# An antibody Fv against a Rathayibacter PLAT domain-containing protein

The starting design was an antibody Fv set against the strands and adjoining loops of a PLAT domain-containing protein from an unclassified Rathayibacter. All structures were computed rather than measured, so every effect on binding is a prediction.

Target: METDRDVVAILSLNANADDDGGHVEATLARPALPTAITFECLGDGVIDLEIGSLSTAGGPTTRTTTTLEAIDCADGPHEIDPASLGEKPISTVEATASNADGDTAWFLTIHGDINAS

Starting design: VH: DVQLQESGPSLVKPSQTLSLTCSVTGDSVSRGIWSWIRKFPGNRLEYMGYVDSGGDPYYNPSLKSRISITRDTSKNQYYLDLNSVTTEDTATYYCANFFLQYWGQGTLVTVSA VL: DIVLTQSPATLSVTPGNSVSLSCRASQSIGNYLHWYQQKSHESPRLLIKYVKYRASGIPSRFSGSGSGTDFTLSINSVETEDFGMYFCQQSDNLPLTFGGGTKLEIK

This is the structural model for those sequences.
């Protein structure tokens, strides 16, 4: 599989202790099959993460949702199985972070293959 | 900074095709999922459908085969065609992004003989 | 289609008082519930996404709660600019659907 690996979405938010983490969503510029997902949160607390996607191409629209609990922000970047956003090209991505201890900033980076079919 | 604006006729006769254009600035039509919504007299909102970033549409089954949503990425526009209209299609028509965060101003289309 | 039932249809309130608007879904929609405000001659304005997350620029007097089938929009200390129509909208399933609206009006 020789394709240029591209970041297809970055979801990020600065959250303070009063905001419970927050929600971000994005539309991809092109449908893409997820190939790598990383999540990072700053600080030394824990956070819960729910990620989701919609696949709109090539059939019925399909939603995929995956929940990850108690992510330790002190561990640095967390790699998430790309299948957590589905096994078809996706058109949207969303993330909800919750139960954040104190102020944090979080980043979800999604790499994808825009040539998958 | 994303702006959407509807354009087209304000009066359409029954049995004709209602055709509307959404012009998008501040973003590319080729990069997103773009929707049409209408609001009937009496404040009822109906999601009509979308065109996705690959050019594939989704249509509300309530509109059956009467609806077509297309785009022209070179003009940064997308379109609504609604065939065989009746007075029941009188509504304010909105274009919006998929997450329904950015809306056009709306255009009232009256279907009358 | 998922039906969203809003109540009350009309809510009359004196500015400064607090109100709650109800939205009930015909089946569980998880947290895929959003709230919009629409004033006369304006487009809908997103207030709250995913039950409780205020959209950018929305004052903190607006808050949302609920899950599954039962959702509430709360407005603490209503201001004169808050009068208008309020709609809930679900994004759990296509087609996207809207509630019938609650009109918030001055008492």
């Amino acid at each position: 599989m020789e394709t240029d690996r591209d970041v297809v979405a970055i979801l990020s938010l600065n959250a303070n202790a009063d905001d419970d983490g927050g929600h971000v969503e994005a539309t991809l510029a092109r449908p893409a099959l997820p190939t790598a997902i990383t999540f990072e949160c700053l600080g030394d607390g824990v956070i819960d993460l729910e990620i989701g996607s919609l696949s709109t191409a090539g059939g019925p629209t399909t939603r995929t949702t995956t929940t990850l609990e108690a992510i330790d922000c002190a561990d640095g970047p967390h790699e998430i199985d790309p299948a957590s956003l589905g096994e078809k090209p996706i058109s949207t991505v969303e993330a909800t972070a919750s139960n954040a201890d104190g102020d944090t900033a979080w980043f979800l980076t999604i790499h994808g293959d825009i040539n998958a079919s | 900074d994303v702006q959407l604006q509807e354009s087209g006729p304000s009066l359409v006769k029954p049995s004709q095709t209602l055709s509307l254009t959404c012009s998008v600035t501040g973003d590319s039509v080729s990069r997103g999922i773009w929707s049409w919504i209408r609001k009937f007299p009496g404040n009822r909102l109906e999601y009509m459908g979308y065109v996705d970033s690959g050019g594939d549409p989704y249509y509300n089954p309530s509109l059956k085969s009467r609806i077509s949503i297309t785009r022209d990425t070179s003009k940064n526009q997308y379109y609504l065609d609604l065939n065989s209209v009746t007075t029941e299609d009188t509504a304010t028509y909105y274009c919006a992004n998929f997450f329904l965060q950015y809306w056009g101003q709306g255009t009232l289309v009256t279907v009358s003989a | 289609d998922i039906v969203l039932t809003q109540s009350p249809a009309t809510l009359s309130v004196t500015p400064g008082n607090s109100v709650s608007l109800s939205c009930r879904a015909s089946q569980s929609i998880g947290n895929y519930l959003h709230w919009y405000q629409q004033k006369s001659h304006e487009s809908p304005r997103l207030l709250i996404k995913y039950v409780k997350y205020r959209a950018s620029g929305i004052p903190s007097r607006f808050s949302g709660s609920g899950s599954g089938t039962d959702f509430t929009l709360s407005i603490n200390s209503v201001e004169t600019e808050d009068f208008g129509m309020y709609f809930c909208q679900q994004s759990d399933n296509l087609p996207l659907t809207f509630g019938g609206g609650t009109k918030l009006e001055i008492k």

Residues are numbered sequentially along each chain, not by an antibody convention. Heavy-chain F98 and F99 lay against target E25, A26, L54 and T92, while heavy-chain Y50 and D52 met the loop bearing target T56 and T61. Light-chain Y32, Y50 and Y53 covered a polar area including target H23, E25, R63 and E94, and light-chain K52 paired with target D20.

## Heavy-chain R31D, I33M and Y50M

Predicted binding was essentially unchanged. M33 kept the contact with target T27 and added target S91 and T92, while heavy-chain S53 and light-chain N31 gained hydrogen bonds. However, D31 only grazed target A29, where arginine had packed, and M50 lost the hydrogen bond to target T61. Gains and losses may have cancelled, and the starting design remained the running best.

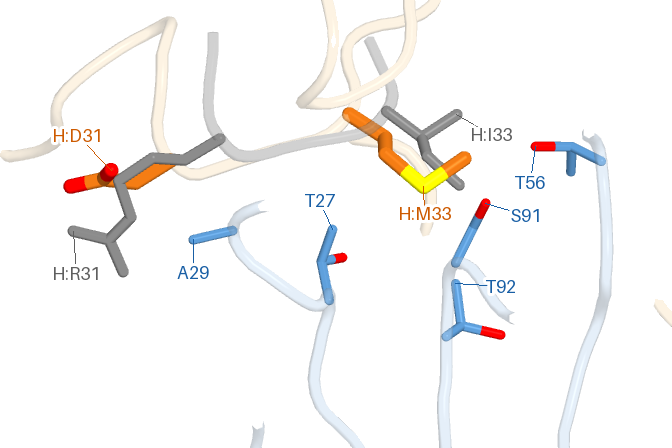
Heavy-chain I33M and R31D near target T27, A29, S91 and T92, with old side chains gray, new ones orange and target residues blue. Throughout, dashed lines are the polar contacts of just the one model drawn; the text follows the consensus of the predictions, so the two can differ.

## Heavy-chain R31G and F99M with light-chain K49R

This mutant had much weaker predicted binding and no reliable placement on the target. Heavy-chain R31 had rested on target A29 and F99 on target E25, A26 and T92, whereas light-chain K49 had been marginal. Losing the ring was a plausible cause, but the substitutions were not separated.

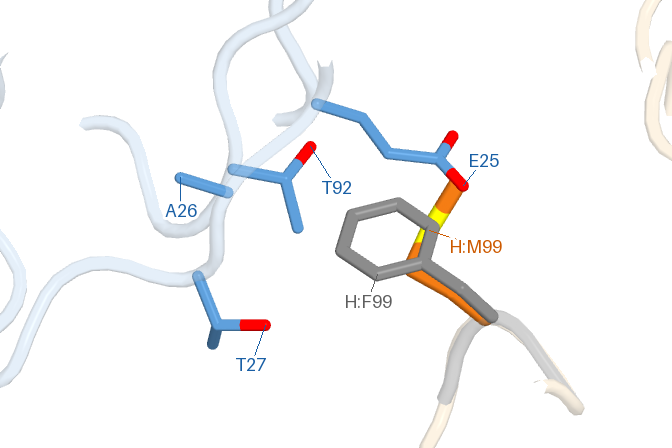
Heavy-chain F99M, overlaid on the earlier design's pose, beside target E25, A26, T27 and T92.

## Heavy-chain F99N

Predicted binding fell sharply, and the complex could not be modelled with confidence. A small polar amide in CDR-H3 probably could not replace the broad face that phenylalanine laid across target E25, A26 and T92.

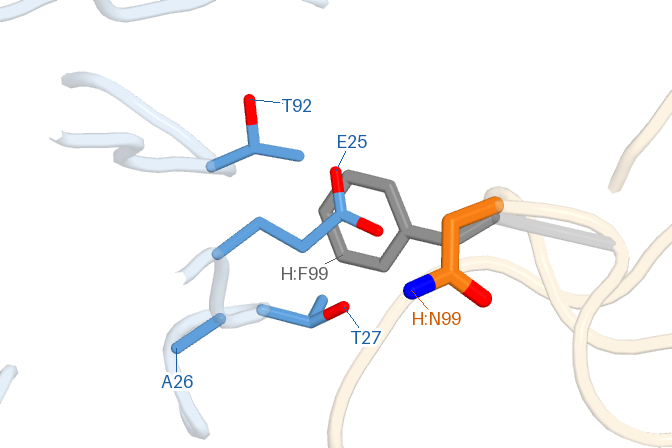
Heavy-chain F99N, superimposed on the earlier pose, with target E25, A26, T27 and T92.

## Heavy-chain R31F and G54L with light-chain Y32W

The mutant was predicted to bind more weakly, and its orientation was uncertain. Light-chain Y32 had packed against target R63 and E94 and hydrogen-bonded to the latter, using a hydroxyl that tryptophan lacks. The heavy-chain substitutions placed large hydrophobic groups where target A29 and P31 had been close, so blame could not be assigned.

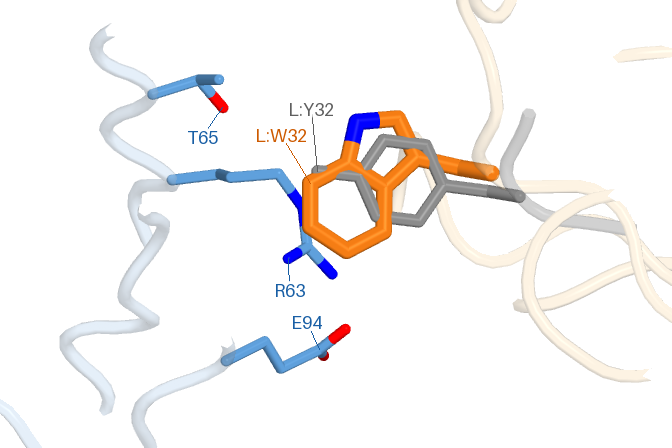
Light-chain Y32W with target R63, T65 and E94.

## Light-chain N31K

Predicted binding became stronger. The CDR-L1 asparagine had made no lasting contact, but lysine formed salt bridges with target E50 and E94 and a hydrogen bond to target T96. Its length and positive charge appeared well suited to this pair of carboxylates. The mutant became the running best.

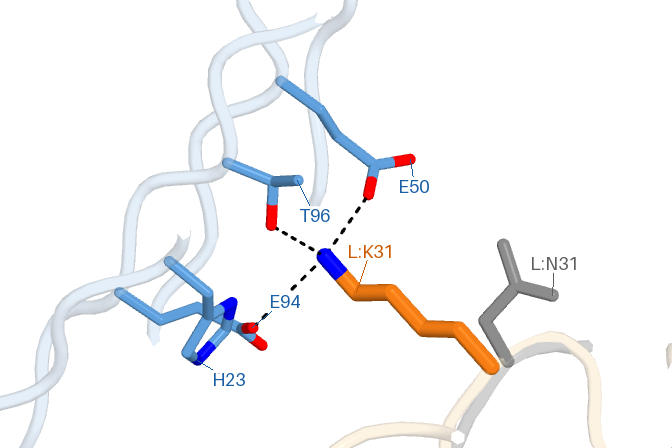
Light-chain N31K among target H23, E50, E94 and T96.

## Light-chain Y32L

Binding was predicted to be far weaker, with no dependable pose. Leucine offers neither the flat ring that had lain against target R63 nor the hydroxyl that had bonded to target E94, suggesting that hydrophobicity alone was insufficient here.

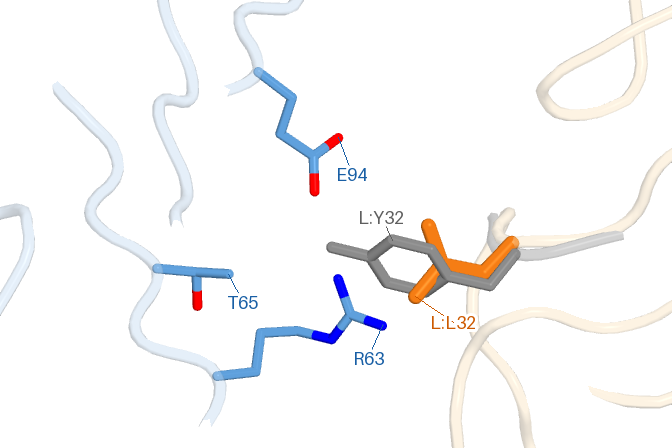
Light-chain Y32L, placed on the earlier design's pose, near target R63, T65 and E94.

## Light-chain Y50F

This substitution greatly weakened predicted binding. The CDR-L2 ring still packed against target H23, but without its hydroxyl it lost the hydrogen bond to target E25. Light-chain K31 also lost its salt bridge to target E94, and a new one between light-chain K49 and target E25 did not compensate. The hydroxyl seemed to help organize this polar network.

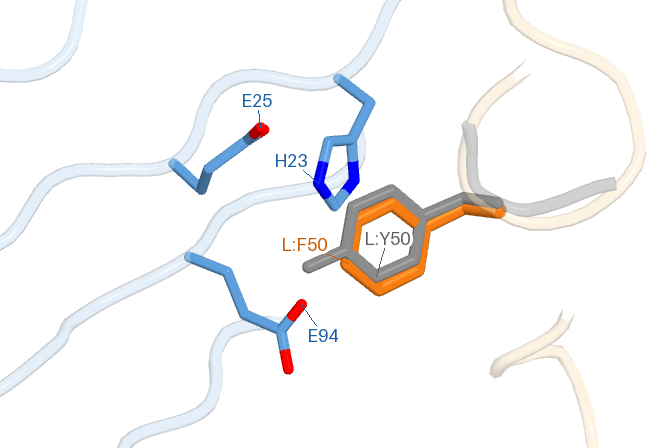
Light-chain Y50F beside target H23, E25 and E94.

## Heavy-chain I33L and D56V with light-chain K31T

Together these gave weaker predicted binding. Light-chain T31 gave up both of lysine's salt bridges, heavy-chain L33 only brushed target T27, and heavy-chain V56 made no stable contact. Hydrogen bonds to target E25, T56 and T61 also disappeared, despite new contacts from light-chain Y32 and K49. The lost charge was a likely contributor, though not an isolated one.

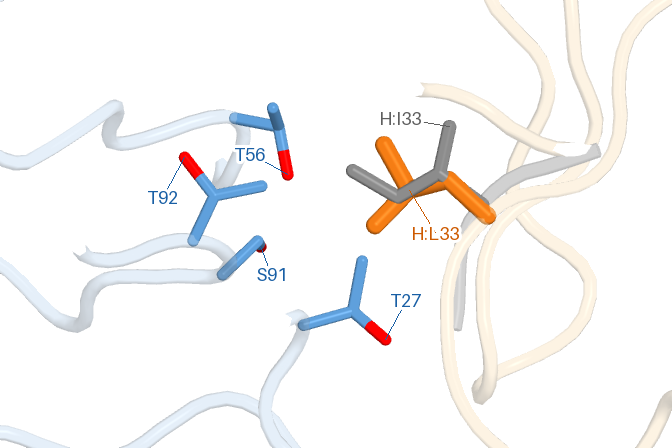
Heavy-chain I33L with target T27, T56, S91 and T92.

## Light-chain L94E

The mutant showed stronger predicted binding. Leucine in CDR-L3 had simply packed against target T61, whereas glutamate kept that packing and added a hydrogen bond. A carboxylate on a flexible arm apparently made better use of this polar loop residue. L94E joined N31K in the running best.

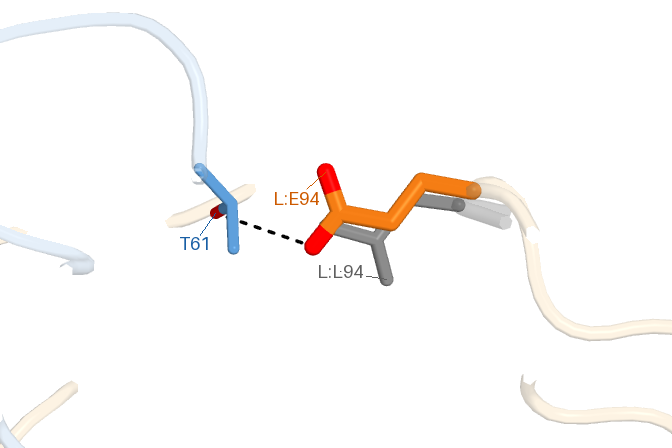
Light-chain L94E next to target T61.

## Light-chain N93R

Predicted binding stayed about the same. Neither asparagine nor arginine engaged the target consistently, so the added charge had no evident partner. Neighboring light-chain E94 lost its packing against target T61, and the substitution was not kept.

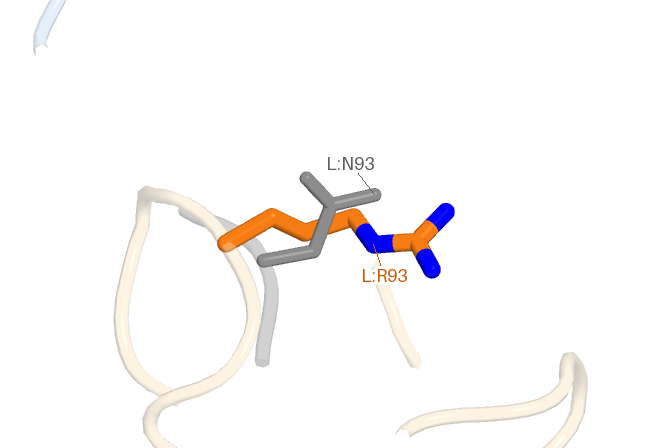
Light-chain N93R, with no target residue close enough to be drawn.

## Heavy-chain F99V

Valine made predicted binding much weaker. It retained contact with target E25 but no longer packed against target A26 or T92. The site appeared to need the ring's reach as well as its nonpolar character.

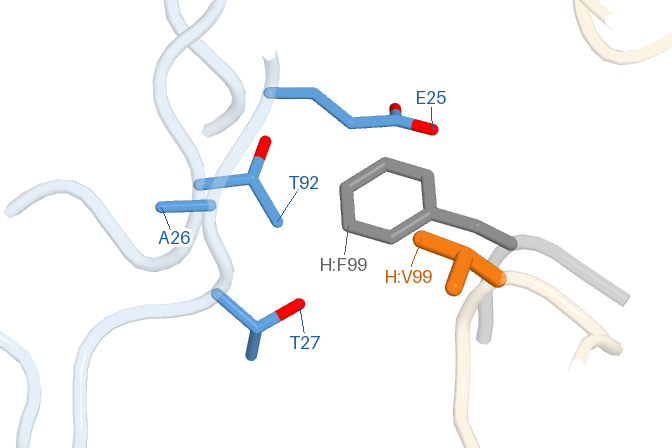
Heavy-chain F99V against target E25, A26, T27 and T92.

## Heavy-chain D56Q

There was no appreciable change in predicted binding. The CDR-H2 aspartate had only skimmed target A57 and G58, and glutamine found no regular partner. Packing by heavy-chain D52 and light-chain E94 lapsed at little apparent cost. The running best kept aspartate.

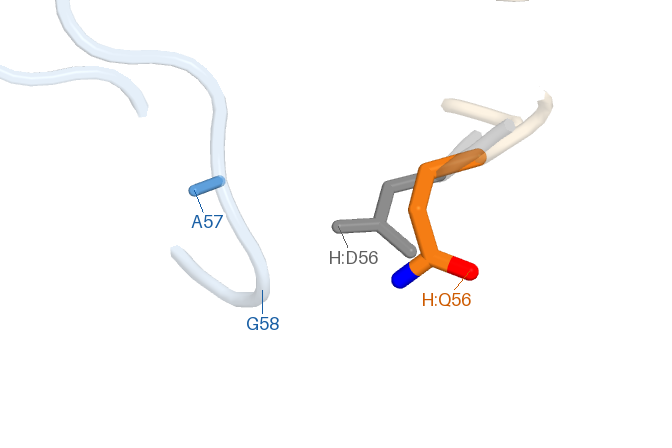
Heavy-chain D56Q near target A57 and G58.

## Light-chain K31S

Predicted binding weakened. Short, neutral serine lost the links to target E50, E94 and T96, and light-chain Y50 lost its hydrogen bond to target E25, although light-chain K49 paired with that glutamate. As with asparagine and threonine, polarity did not seem to replace a long, positive side chain.

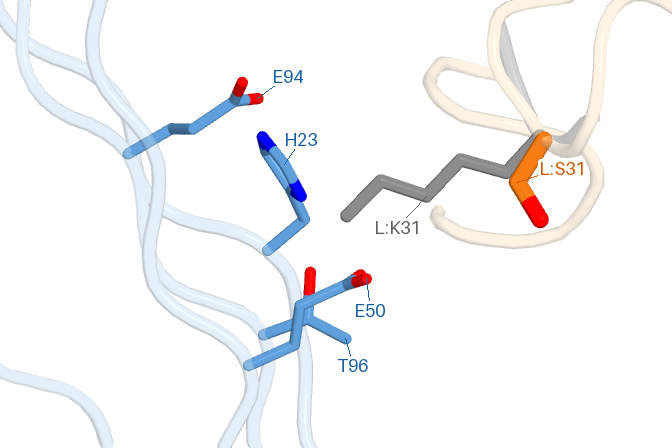
Light-chain K31S with target H23, E50, E94 and T96.

## Heavy-chain R31E and Y50W with light-chain Y32S

The combination was predicted to bind far more weakly and had no trustworthy pose. It altered the residues contacting target A29, T56, T61, R63 and E94 all at once. The result of light-chain Y32L suggested that losing that tyrosine might suffice, but the heavy-chain substitutions could also have contributed.

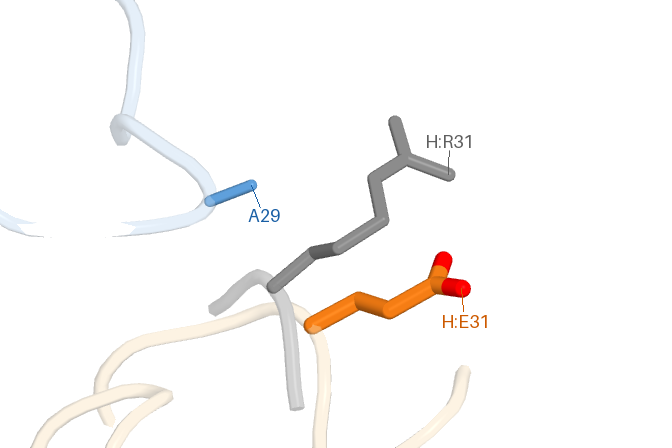
Heavy-chain R31E beside target A29.

## Heavy-chain G32Q, Y50F and Q101E

This mutant had stronger predicted binding and became the running best. F50 still packed against target T56 but lost the hydrogen bond to target T61. Q32, like glycine, scarcely met target T27, and position 101 stayed out of steady contact. The new interactions lay elsewhere: heavy-chain D56 packed against target A57, and light-chain D92 formed a salt bridge with target R63. The benefit may therefore have been indirect, and no single substitution could be credited.

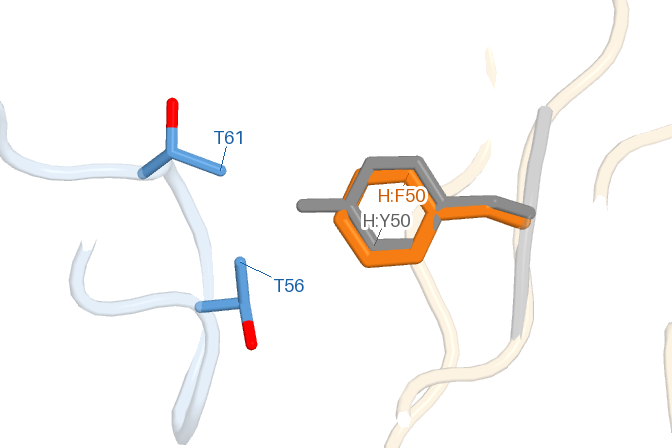
Heavy-chain Y50F with target T56 and T61.

## Heavy-chain F99S

With serine, predicted binding was weaker. Packing against target E25, A26 and T92 shrank to a glancing contact with E25, and light-chain D92 lost its bonds to target R63. This again pointed to a need for the ring, although the contacts did not explain why serine cost less than valine had in an earlier background.

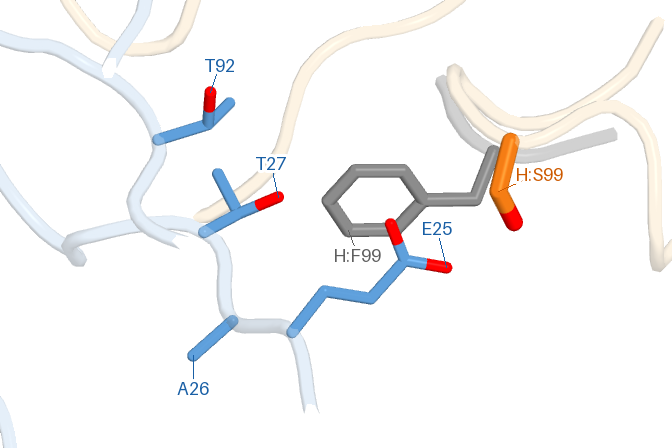
Heavy-chain F99S near target E25, A26, T27 and T92.

## Light-chain E94L

Restoring leucine left predicted binding far weaker. Packing against target T61 survived, but the hydrogen bonds to its side chain and backbone vanished, as did the salt bridge from light-chain D92 to target R63. Glutamate may have mattered more now that heavy-chain F50 could not bond to the same threonine.

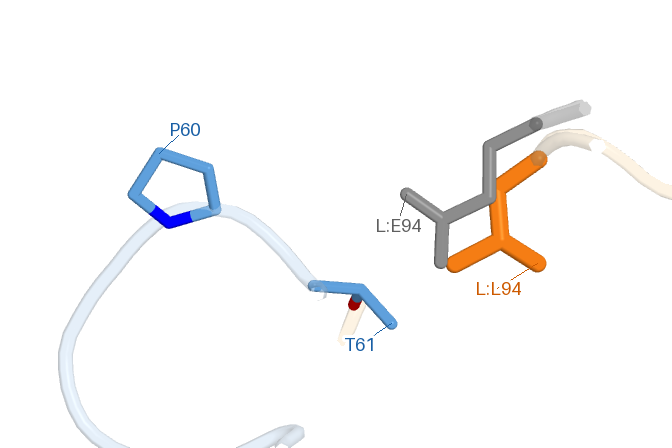
Light-chain E94L beside target P60 and T61.

## Heavy-chain R31P, D52F and G54I

Predicted binding dropped steeply. F52 and I54 both packed against target P31, and F52 also reached target S91, but aspartate's hydrogen bond to target T56 was gone. Proline lost the contact with target A29, which heavy-chain Q32 took over, and heavy-chain D56 left target A57. New hydrophobic contacts apparently did not offset these losses, though the individual effects remained unresolved.

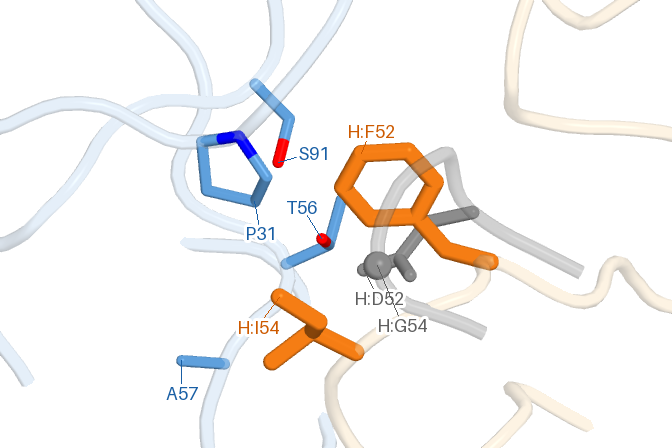
Heavy-chain D52F and G54I with target P31, T56, A57 and S91.

## The final design

The best design overall carried light-chain N31K and L94E with heavy-chain G32Q, Y50F and Q101E. Its predicted binding was much stronger than that of the start, and its interface was modelled with confidence.

Final design: VH: DVQLQESGPSLVKPSQTLSLTCSVTGDSVSRQIWSWIRKFPGNRLEYMGFVDSGGDPYYNPSLKSRISITRDTSKNQYYLDLNSVTTEDTATYYCANFFLEYWGQGTLVTVSA VL: DIVLTQSPATLSVTPGNSVSLSCRASQSIGKYLHWYQQKSHESPRLLIKYVKYRASGIPSRFSGSGSGTDFTLSINSVETEDFGMYFCQQSDNEPLTFGGGTKLEIK

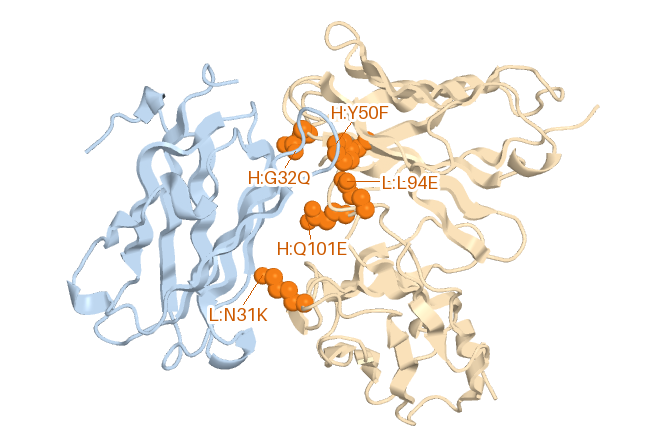
The whole final complex, with the target pale blue, the binder pale orange and side chains that differ from the start as orange spheres.

## What the target wants from a binder

The predictions favored a large aromatic ring at heavy-chain 99, spanning target E25, A26 and T92. In the light chain they favored lysine at 31 for target E50 and E94, tyrosine at 32 against target R63, tyrosine at 50 with its hydroxyl on target E25, and glutamate at 94 bonding to target T61. Heavy-chain F98 and light-chain K52, Y53 and D92 also contacted the target but were never varied. Heavy-chain 50 accommodated phenylalanine in combination, while heavy-chain D56Q and light-chain N93R made little difference.

The predictions argued against shrinking heavy-chain F99, putting short neutral residues at light-chain 31, or replacing the polar groups of light-chain Y32, Y50 and E94 with purely hydrophobic ones. Bulky hydrophobic residues at heavy-chain 52 and 54 were also disfavored, though only tested alongside other substitutions.